# Design review: a nanobody against a CheW-like domain

The target was a bacterial CheW-like domain-containing protein, of which the sequence shown may be a single domain.

Target sequence: MDTFKIEPQSDRTDKPAGDSYLNFYLNNDTPAVLSMAHAQEVLVVPSSRLTLMPNMPECVLGLLNRRNRVIWVVSLAGLLNLPKPDPIAGQYHIVIVRVGQISIGFVVAEVKGVTRFLPDSIQSPSNNVESELAAYLHGCISQPNQTLLVLNAEAIVRSPHLKN

Starting nanobody: QVQLQESGGGLVQAGDSLRLSCTTSGSTFSTYTMGWFRQAPGEEREFGASITSGGSTYYADSVKGRFTISRDNAKNTVYLQMNSLKAEDTAVYYCAATGETIGLTERGYDYWGQGTQVTVSS

Predicted structure:
Amino acid sequence: MDTFKIEPQSDRTDKPAGDSYLNFYLNNDTPAVLSMAHAQEVLVVPSSRLTLMPNMPECVLGLLNRRNRVIWVVSLAGLLNLPKPDPIAGQYHIVIVRVGQISIGFVVAEVKGVTRFLPDSIQSPSNNVESELAAYLHGCISQPNQTLLVLNAEAIVRSPHLKN
Amino acid sequence: QVQLQESGGGLVQAGDSLRLSCTTSGSTFSTYTMGWFRQAPGEEREFGASITSGGSTYYADSVKGRFTISRDNAKNTVYLQMNSLKAEDTAVYYCAATGETIGLTERGYDYWGQGTQVTVSS
Repeated sequence: MDTFKIEPQSDRTDKPAGDSYLNFYLNNDTPAVLSMAHAQEVLVVPSSRLTLMPNMPECVLGLLNRRNRVIWVVSLAGLLNLPKPDPIAGQYHIVIVRVGQISIGFVVAEVKGVTRFLPDSIQSPSNNVESELAAYLHGCISQPNQTLLVLNAEAIVRSPHLKN
Repeated sequence: QVQLQESGGGLVQAGDSLRLSCTTSGSTFSTYTMGWFRQAPGEEREFGASITSGGSTYYADSVKGRFTISRDNAKNTVYLQMNSLKAEDTAVYYCAATGETIGLTERGYDYWGQGTQVTVSS
């Protein structure tokens, strides 16, 4: 009979503060986050699933046919002019990003999970971030053992590096 | 088609533990990523945990260290062990399955259970 010490919780105010971000490594040394408003899915597929295309920008890895859609797949580290990771056990981790009507798959090294950050946590890029990389960031988040790059999905999907 | 059935929900006090189970139909369970999502009243469904076919696990920060996802392929069952429960963990918990994703987003899942209520009182 003691079930009535519980909700209803019609005015819930205990949800975590901040916006949700996908947290991942771009390569072995570079942690980053991307807003979950743009990160739609994370796939794990064999690298052989990609159809290679000739005469494409260096960062473009190929095409993926999935669920009757064809999606360009791009090395995110390559687009950002960072060292590229090798596929783990012959598989790519692909973050499907959507900005408006544009959908692109971005290969990353390792997905860590989803984390929330307050907008005030995002600060100007550190002095060690090159200006070309900074153009793809909303900013950085400082943590005790690392600095997270906060990626700007809109800048990334419109990057000149995706064009011939 | 894959059918999912959650069990083990209920009313507990803060600090208690609870174990949820989700049994799947079909012979392809071992190839799926299995996930647990939760939805509080008036909120969007949010990611809790997932486990891939290869055994890799992923957790939302709000539950990391307190929740453990595991699977038993012989029983076609995924588990969520929830320790140190808090009032904020009160929600309907949904089991879900998919073939190719690591399962961090609701959009990545193809099959969903009906949900089981977990209520944590103080």

Residues are numbered sequentially along each chain, not by an antibody scheme. All structures and outcomes here were computed by prediction, and none was measured in an assay.

The starting design met the target mainly through CDR3. Binder Glu100 and Ile102 made backbone hydrogen bonds with the target strand at Val44 and Val42, respectively, and Thr101 lay against target Leu43. Further along the loop, Leu104 rested on target Gly113 and Val114, while Thr105 and Arg107 hydrogen-bonded to target Gln40.

Binder Glu100 also formed salt bridges with target Arg49 and Arg66, as binder Asp110 did with target Arg67. From the framework, Asp61 reached target Thr115. The starting design served as the first lead.

## L104V + R107K

The L104V + R107K mutant came out far ahead of the starting design in the prediction. Binder Val104 kept the contact with target Val114 and traded Gly113 for Val42, so the shorter side chain may have fitted better between the two target valines. Binder Lys107 lay against target Gln40 without the arginine's hydrogen bond, and its positive charge was still close to target Arg98. Neither swap could be credited alone, and both were carried forward in the current lead.

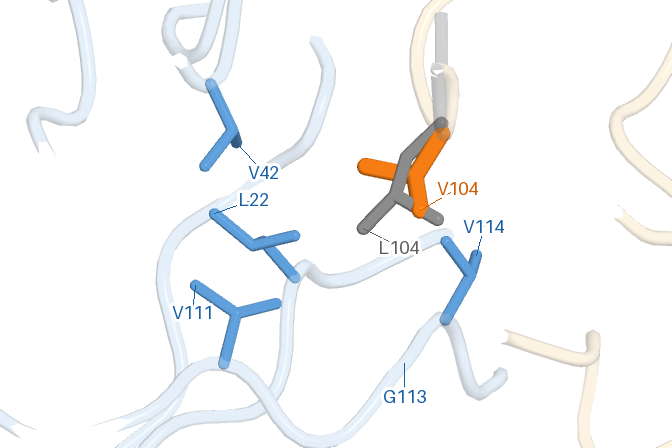
L104V, with the old side chain in gray, the new one in orange and target Leu22, Val42, Val111, Gly113 and Val114 in blue. The close-ups each come from a single predicted structure, whose polar contacts are dashed; some don't hold up in repeat predictions, and the text doesn't count them.

## E100W + T105L

Predicted binding weakened sharply with E100W + T105L. In the current lead, binder Glu100 paired with target Arg49 and Arg66, and binder Thr105 touched target Met36, Gln40 and Glu41 while hydrogen-bonding to the Gln40 backbone. The mutant could not be placed reliably on the target. Removing both a charge and a hydroxyl could account for that, but their shares could not be separated.

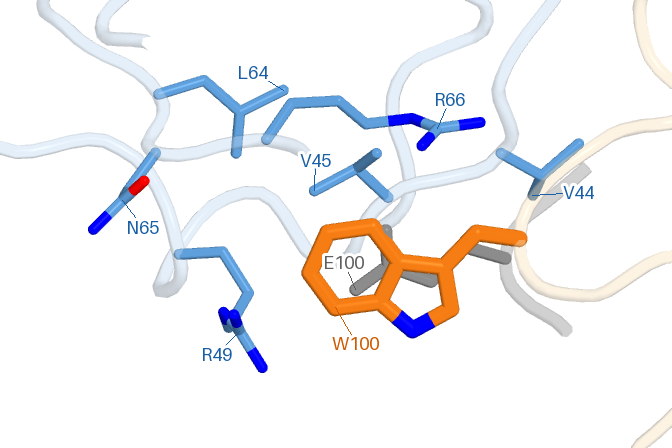
E100W beside target Val44, Val45, Arg49 and Arg66.

## T105G

On its own, T105G was expected to give a much weaker binder. Glycine only grazed target Met36 and Gln40, losing the threonine's packing and its hydrogen bond to the Gln40 backbone. Added flexibility may also have loosened this part of CDR3.

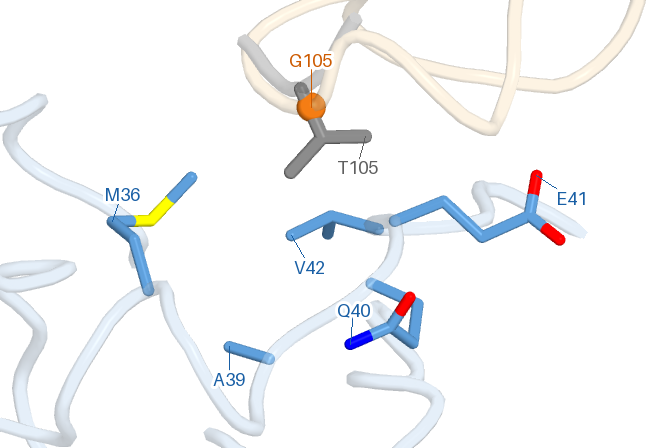
T105G near target Met36, Gln40 and Glu41.

## Y58W + T105G

The Y58W + T105G mutant fell far behind the current lead in the prediction. Binder Tyr58, in CDR2, had rested on target Val111, but the mutant yielded no trustworthy pose in which to examine the larger ring. Since T105G was already costly alone, this said little about tryptophan at position 58.

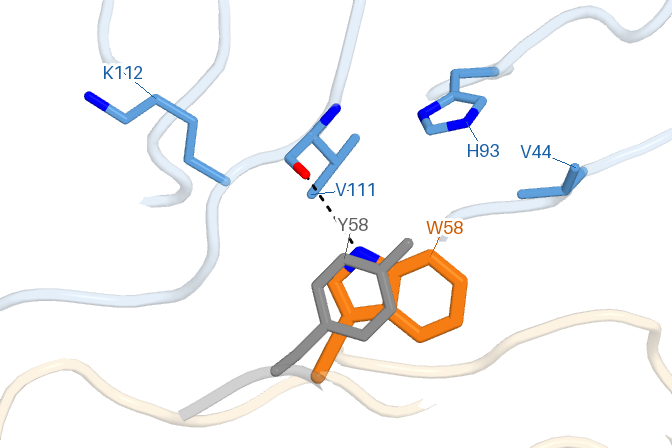
Y58W with target Val44, His93, Val111 and Lys112.

## G99A + V104F

Combining G99A + V104F was predicted to weaken binding greatly. Binder Ala99 only brushed target Arg66, as the glycine had. Binder Phe104 kept the valine's partners, target Val42 and Val114, and added Leu22, Val111 and Gly113.

The nanobody shifted, however. Although binder Glu100 gained contact with target Val45, the framework lost the salt bridge from Glu46 to target Arg116, along with the packing of Phe47 and the backbone hydrogen bond of Asp61 with target Val114. The ring may have gained its contacts by displacing the framework, though a contribution from G99A could not be excluded.

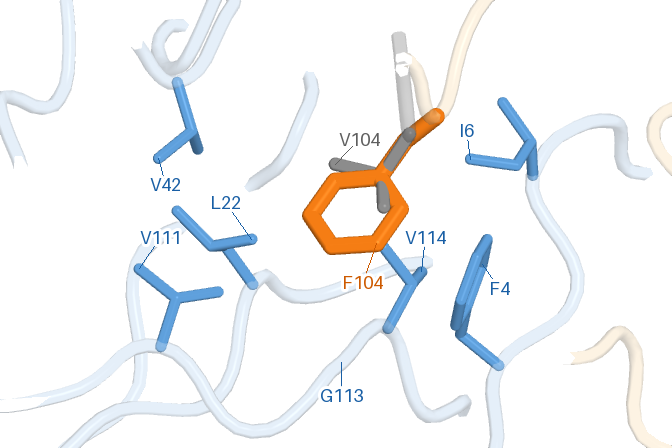
V104F among target Leu22, Val42, Val111, Gly113 and Val114.

## T98G

The T98G mutant was expected to be a stronger binder. Binder Thr98 had made only marginal contact with target Arg67, and the glycine had no lasting contact at all. The gains appeared next door, where the backbone of binder Gly99 hydrogen-bonded to target Arg66 and binder Glu100 settled against target Val45. Glycine plausibly let the start of CDR3 move into a closer fit. This mutant became the current lead.

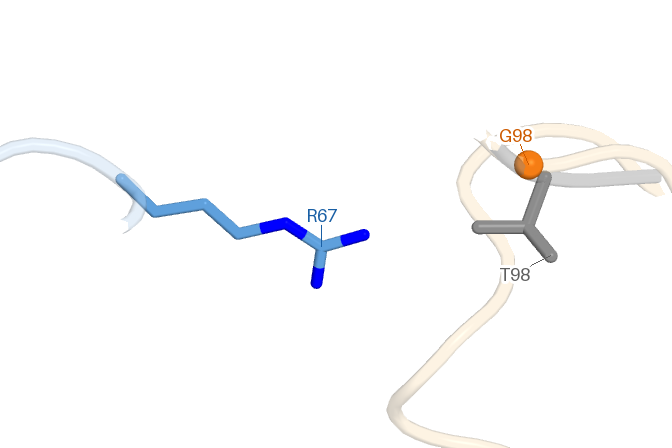
T98G near target Arg67.

## V104W

With V104W, the design came out behind in the prediction. The tryptophan lay on target Gly113 and Val114, giving up the valine's contact with Val42. The pose shifted, separating binder Glu46, Phe47 and Tyr58 from target Arg116, Val114 and Val111, respectively. The resemblance to the Phe104 mutant suggested that a large ring here kept the rest of the nanobody from seating.

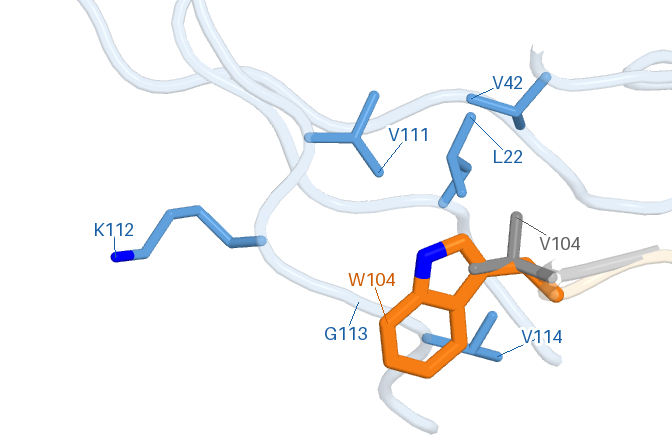
V104W with target Val42, Val111, Gly113 and Val114.

## Y58A

The Y58A swap was predicted to weaken binding substantially. Where the tyrosine had packed against target Val111, alanine only skimmed Val111, Lys112 and Gly113. Binder Ile102 picked up target His93, but Glu46 lost its salt bridge to target Arg116, and Thr105 lost both its packing and its hydrogen bond with target Gln40. The tyrosine therefore seemed to steady the interface well beyond its own contact.

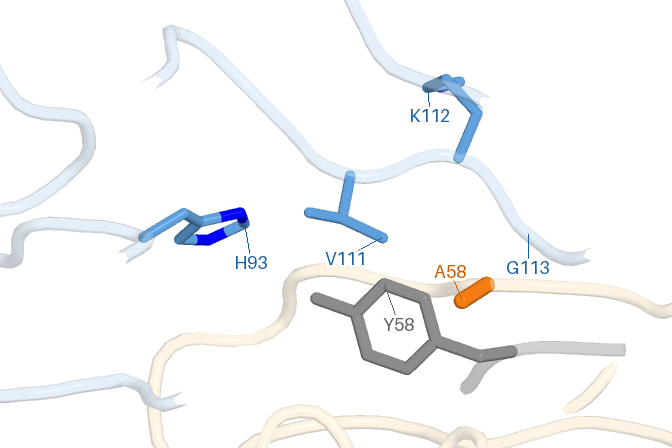
Y58A beside target His93, Val111, Lys112 and Gly113.

## I102L

Predicted binding was essentially unchanged by I102L. Leucine preserved the backbone hydrogen bond with target Val42 and the packing against Val42, Val44 and Val111. It also reached target His93, and binder Lys107 gained target Glu41, with no clear benefit. This hydrophobic patch apparently accepted either isomer, and the current lead kept Ile102.

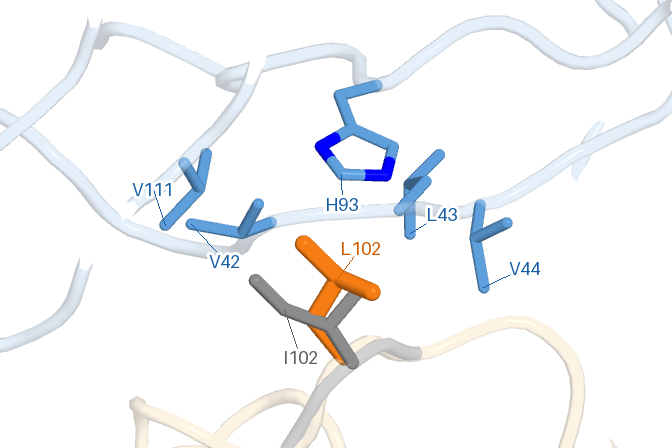
I102L among target Val42, Val44, His93 and Val111.

## G108K + Y109N

The prediction put G108K + Y109N far behind the current lead. The backbone of binder Gly108 had hydrogen-bonded to target Arg67, which binder Tyr109 touched only lightly. No dependable pose emerged for the mutant. A lysine near target Arg66 and Arg67 could have been repelled, or the loop may have needed the glycine or the tyrosine for its shape, but these explanations remained untested.

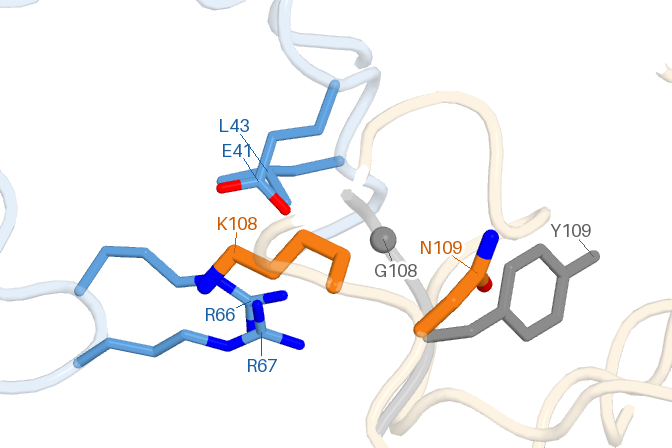
G108K + Y109N laid onto the earlier design's pose, with target Glu41, Leu43, Arg66 and Arg67.

## E100L

The E100L mutant was expected to be a weaker binder. Leucine retained the backbone hydrogen bond with target Val44 and the contact with Val45, but could not form the salt bridges to Arg49 and Arg66. With the other contacts at this position intact, the missing negative charge was the likely cause.

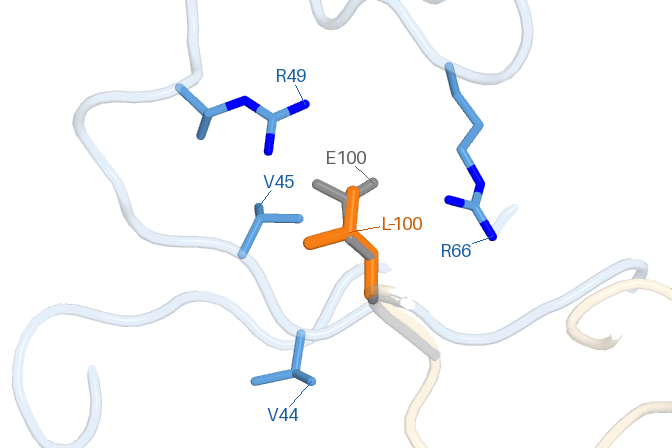
E100L with target Val44, Val45, Arg49 and Arg66.

## Y59S + T105I

Together, Y59S + T105I were predicted to weaken binding. Binder Ser59 lost the tyrosine's faint contact with target Lys112, Gly113 and Val114. Binder Ile105 spread across target Met36, Ala39, Gln40 and Glu41, but had no hydroxyl to bond with the Gln40 backbone. Binder Glu46, Phe47 and Tyr58 also lost their hold on the target. Broader packing at position 105 evidently did not offset these losses, whichever swap caused them.

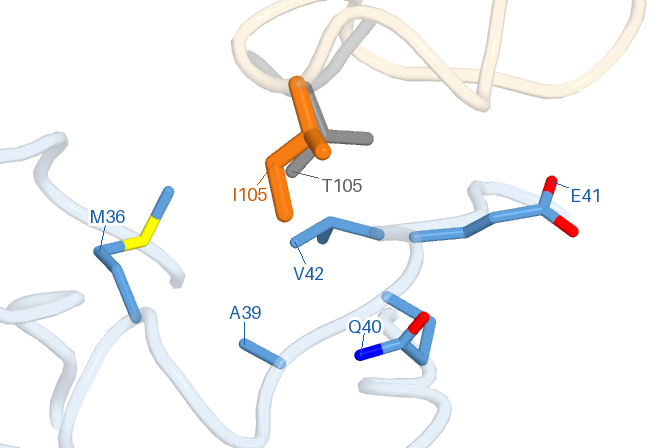
T105I against target Met36, Ala39, Gln40 and Glu41.

## T105E

A much weaker binder was predicted for T105E. The glutamate touched only target Met36, abandoning the threonine's hydrogen bond to Gln40 and its packing on Gln40 and Glu41. A carboxylate cannot donate a hydrogen bond as a hydroxyl does, and target Glu41 may also have repelled it.

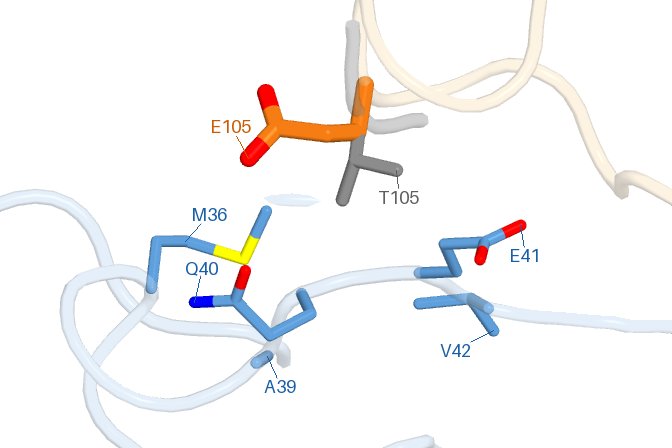
T105E near target Met36, Gln40 and Glu41.

## T101A

The T101A mutant came out behind in the prediction. In the current lead, binder Thr101 hydrogen-bonded to the backbone of target Val42, whereas alanine only brushed Glu41, Val42 and Leu43. Binder Gly99 also lost its hydrogen bond to target Arg66, and binder Glu100 lost its backbone pairing with target Val44 and its contact with Val45. The threonine probably held this stretch of CDR3 against the target strand.

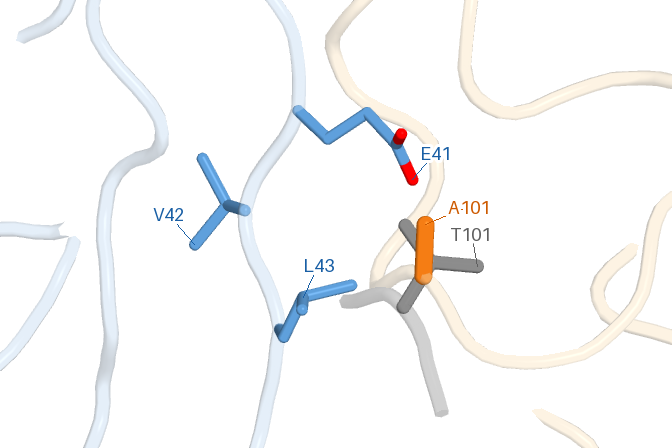
T101A alongside target Glu41, Val42 and Leu43.

## E100F

Predicted binding dropped steeply with E100F. Like leucine, phenylalanine kept the backbone bond with target Val44 and the packing on Val45 while giving up the salt bridges to Arg49 and Arg66. This again pointed to the charge, although the contacts did not explain why the ring cost more than leucine.

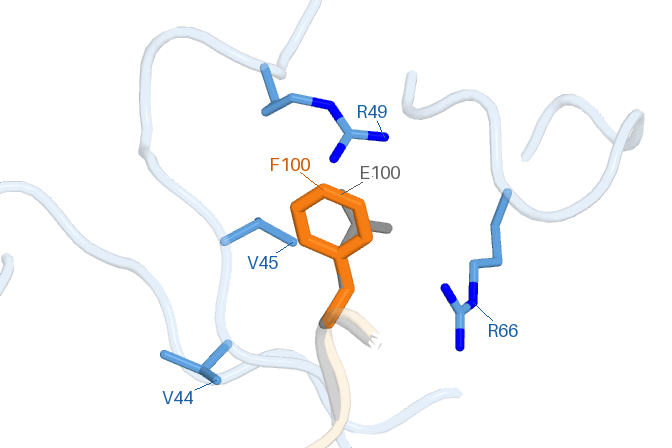
E100F with target Val44, Val45, Arg49 and Arg66.

## Y58F + T105I

The Y58F + T105I mutant was expected to be a weaker binder than the current lead. Binder Phe58 only grazed target Val111 and Lys112, where tyrosine had rested firmly on Val111. Binder Ile105 covered target Met36, Ala39, Gln40, Glu41 and Val42, again without the hydrogen bond. Framework Glu46 lost target Arg116, Phe47 lost its packing on target Val114, and Asp61 lost its backbone bond there. The Glu46 and Phe47 losses recurred in both Ile105 mutants, which cast suspicion on that swap without isolating it.

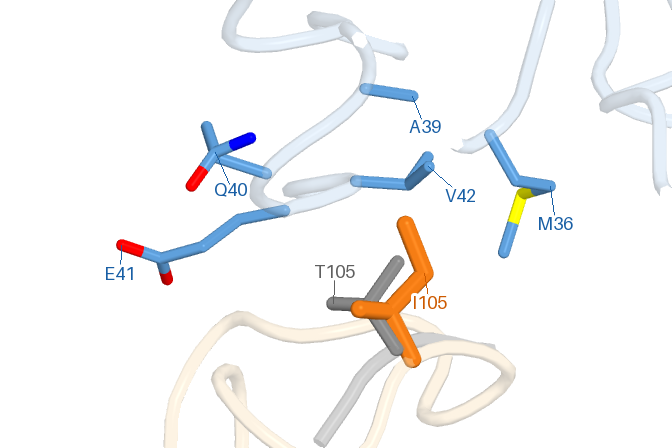
T105I with target Met36, Ala39, Gln40, Glu41 and Val42.

## The final design

The best design overall carried T98G + L104V + R107K. It came out far ahead of the starting nanobody in the prediction, with a confidently modelled interface.

Final nanobody: QVQLQESGGGLVQAGDSLRLSCTTSGSTFSTYTMGWFRQAPGEEREFGASITSGGSTYYADSVKGRFTISRDNAKNTVYLQMNSLKAEDTAVYYCAAGGETIGVTEKGYDYWGQGTQVTVSS

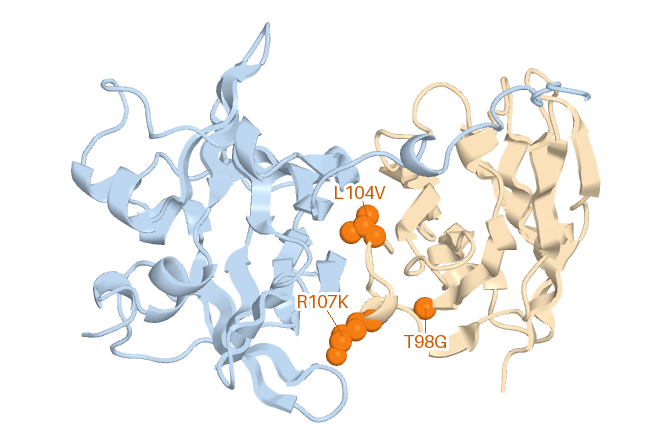
The final complex, with the target in pale blue, the binder in pale orange and the side chains that differ from the start as orange spheres.

## What this target wants from a binder

The predictions favored a CDR3 lying along the target strand from Gln40 to Val45, with backbone pairing at binder positions 100 and 102. Threonines at binder positions 101 and 105 supplied hydrogen bonds to the target backbone, and every mutant that replaced either was predicted to bind more weakly, even when it added packing. Glycine at binder position 98 was preferred to threonine, apparently for the fit it allowed its neighbours.

The target's arginines favored acidic partners, above all binder Glu100 for Arg49 and Arg66, where hydrophobic replacements fell behind. Target Arg67 was met by binder Asp110, which was never varied, and by the backbones of Lys107 and Gly108. The tested change to binder Gly108 and Tyr109 argued for leaving that segment alone.

On the hydrophobic patch of target Val42, Val44, Val111 and Val114, the predictions favored isoleucine or leucine at binder position 102 and tyrosine at 58. A compact valine suited position 104, although its gain was seen only together with Lys107. Large aromatics at 104 were best avoided, since they came with a shifted pose and the loss of framework contacts from Glu46 and Phe47 to target Arg116 and Val114.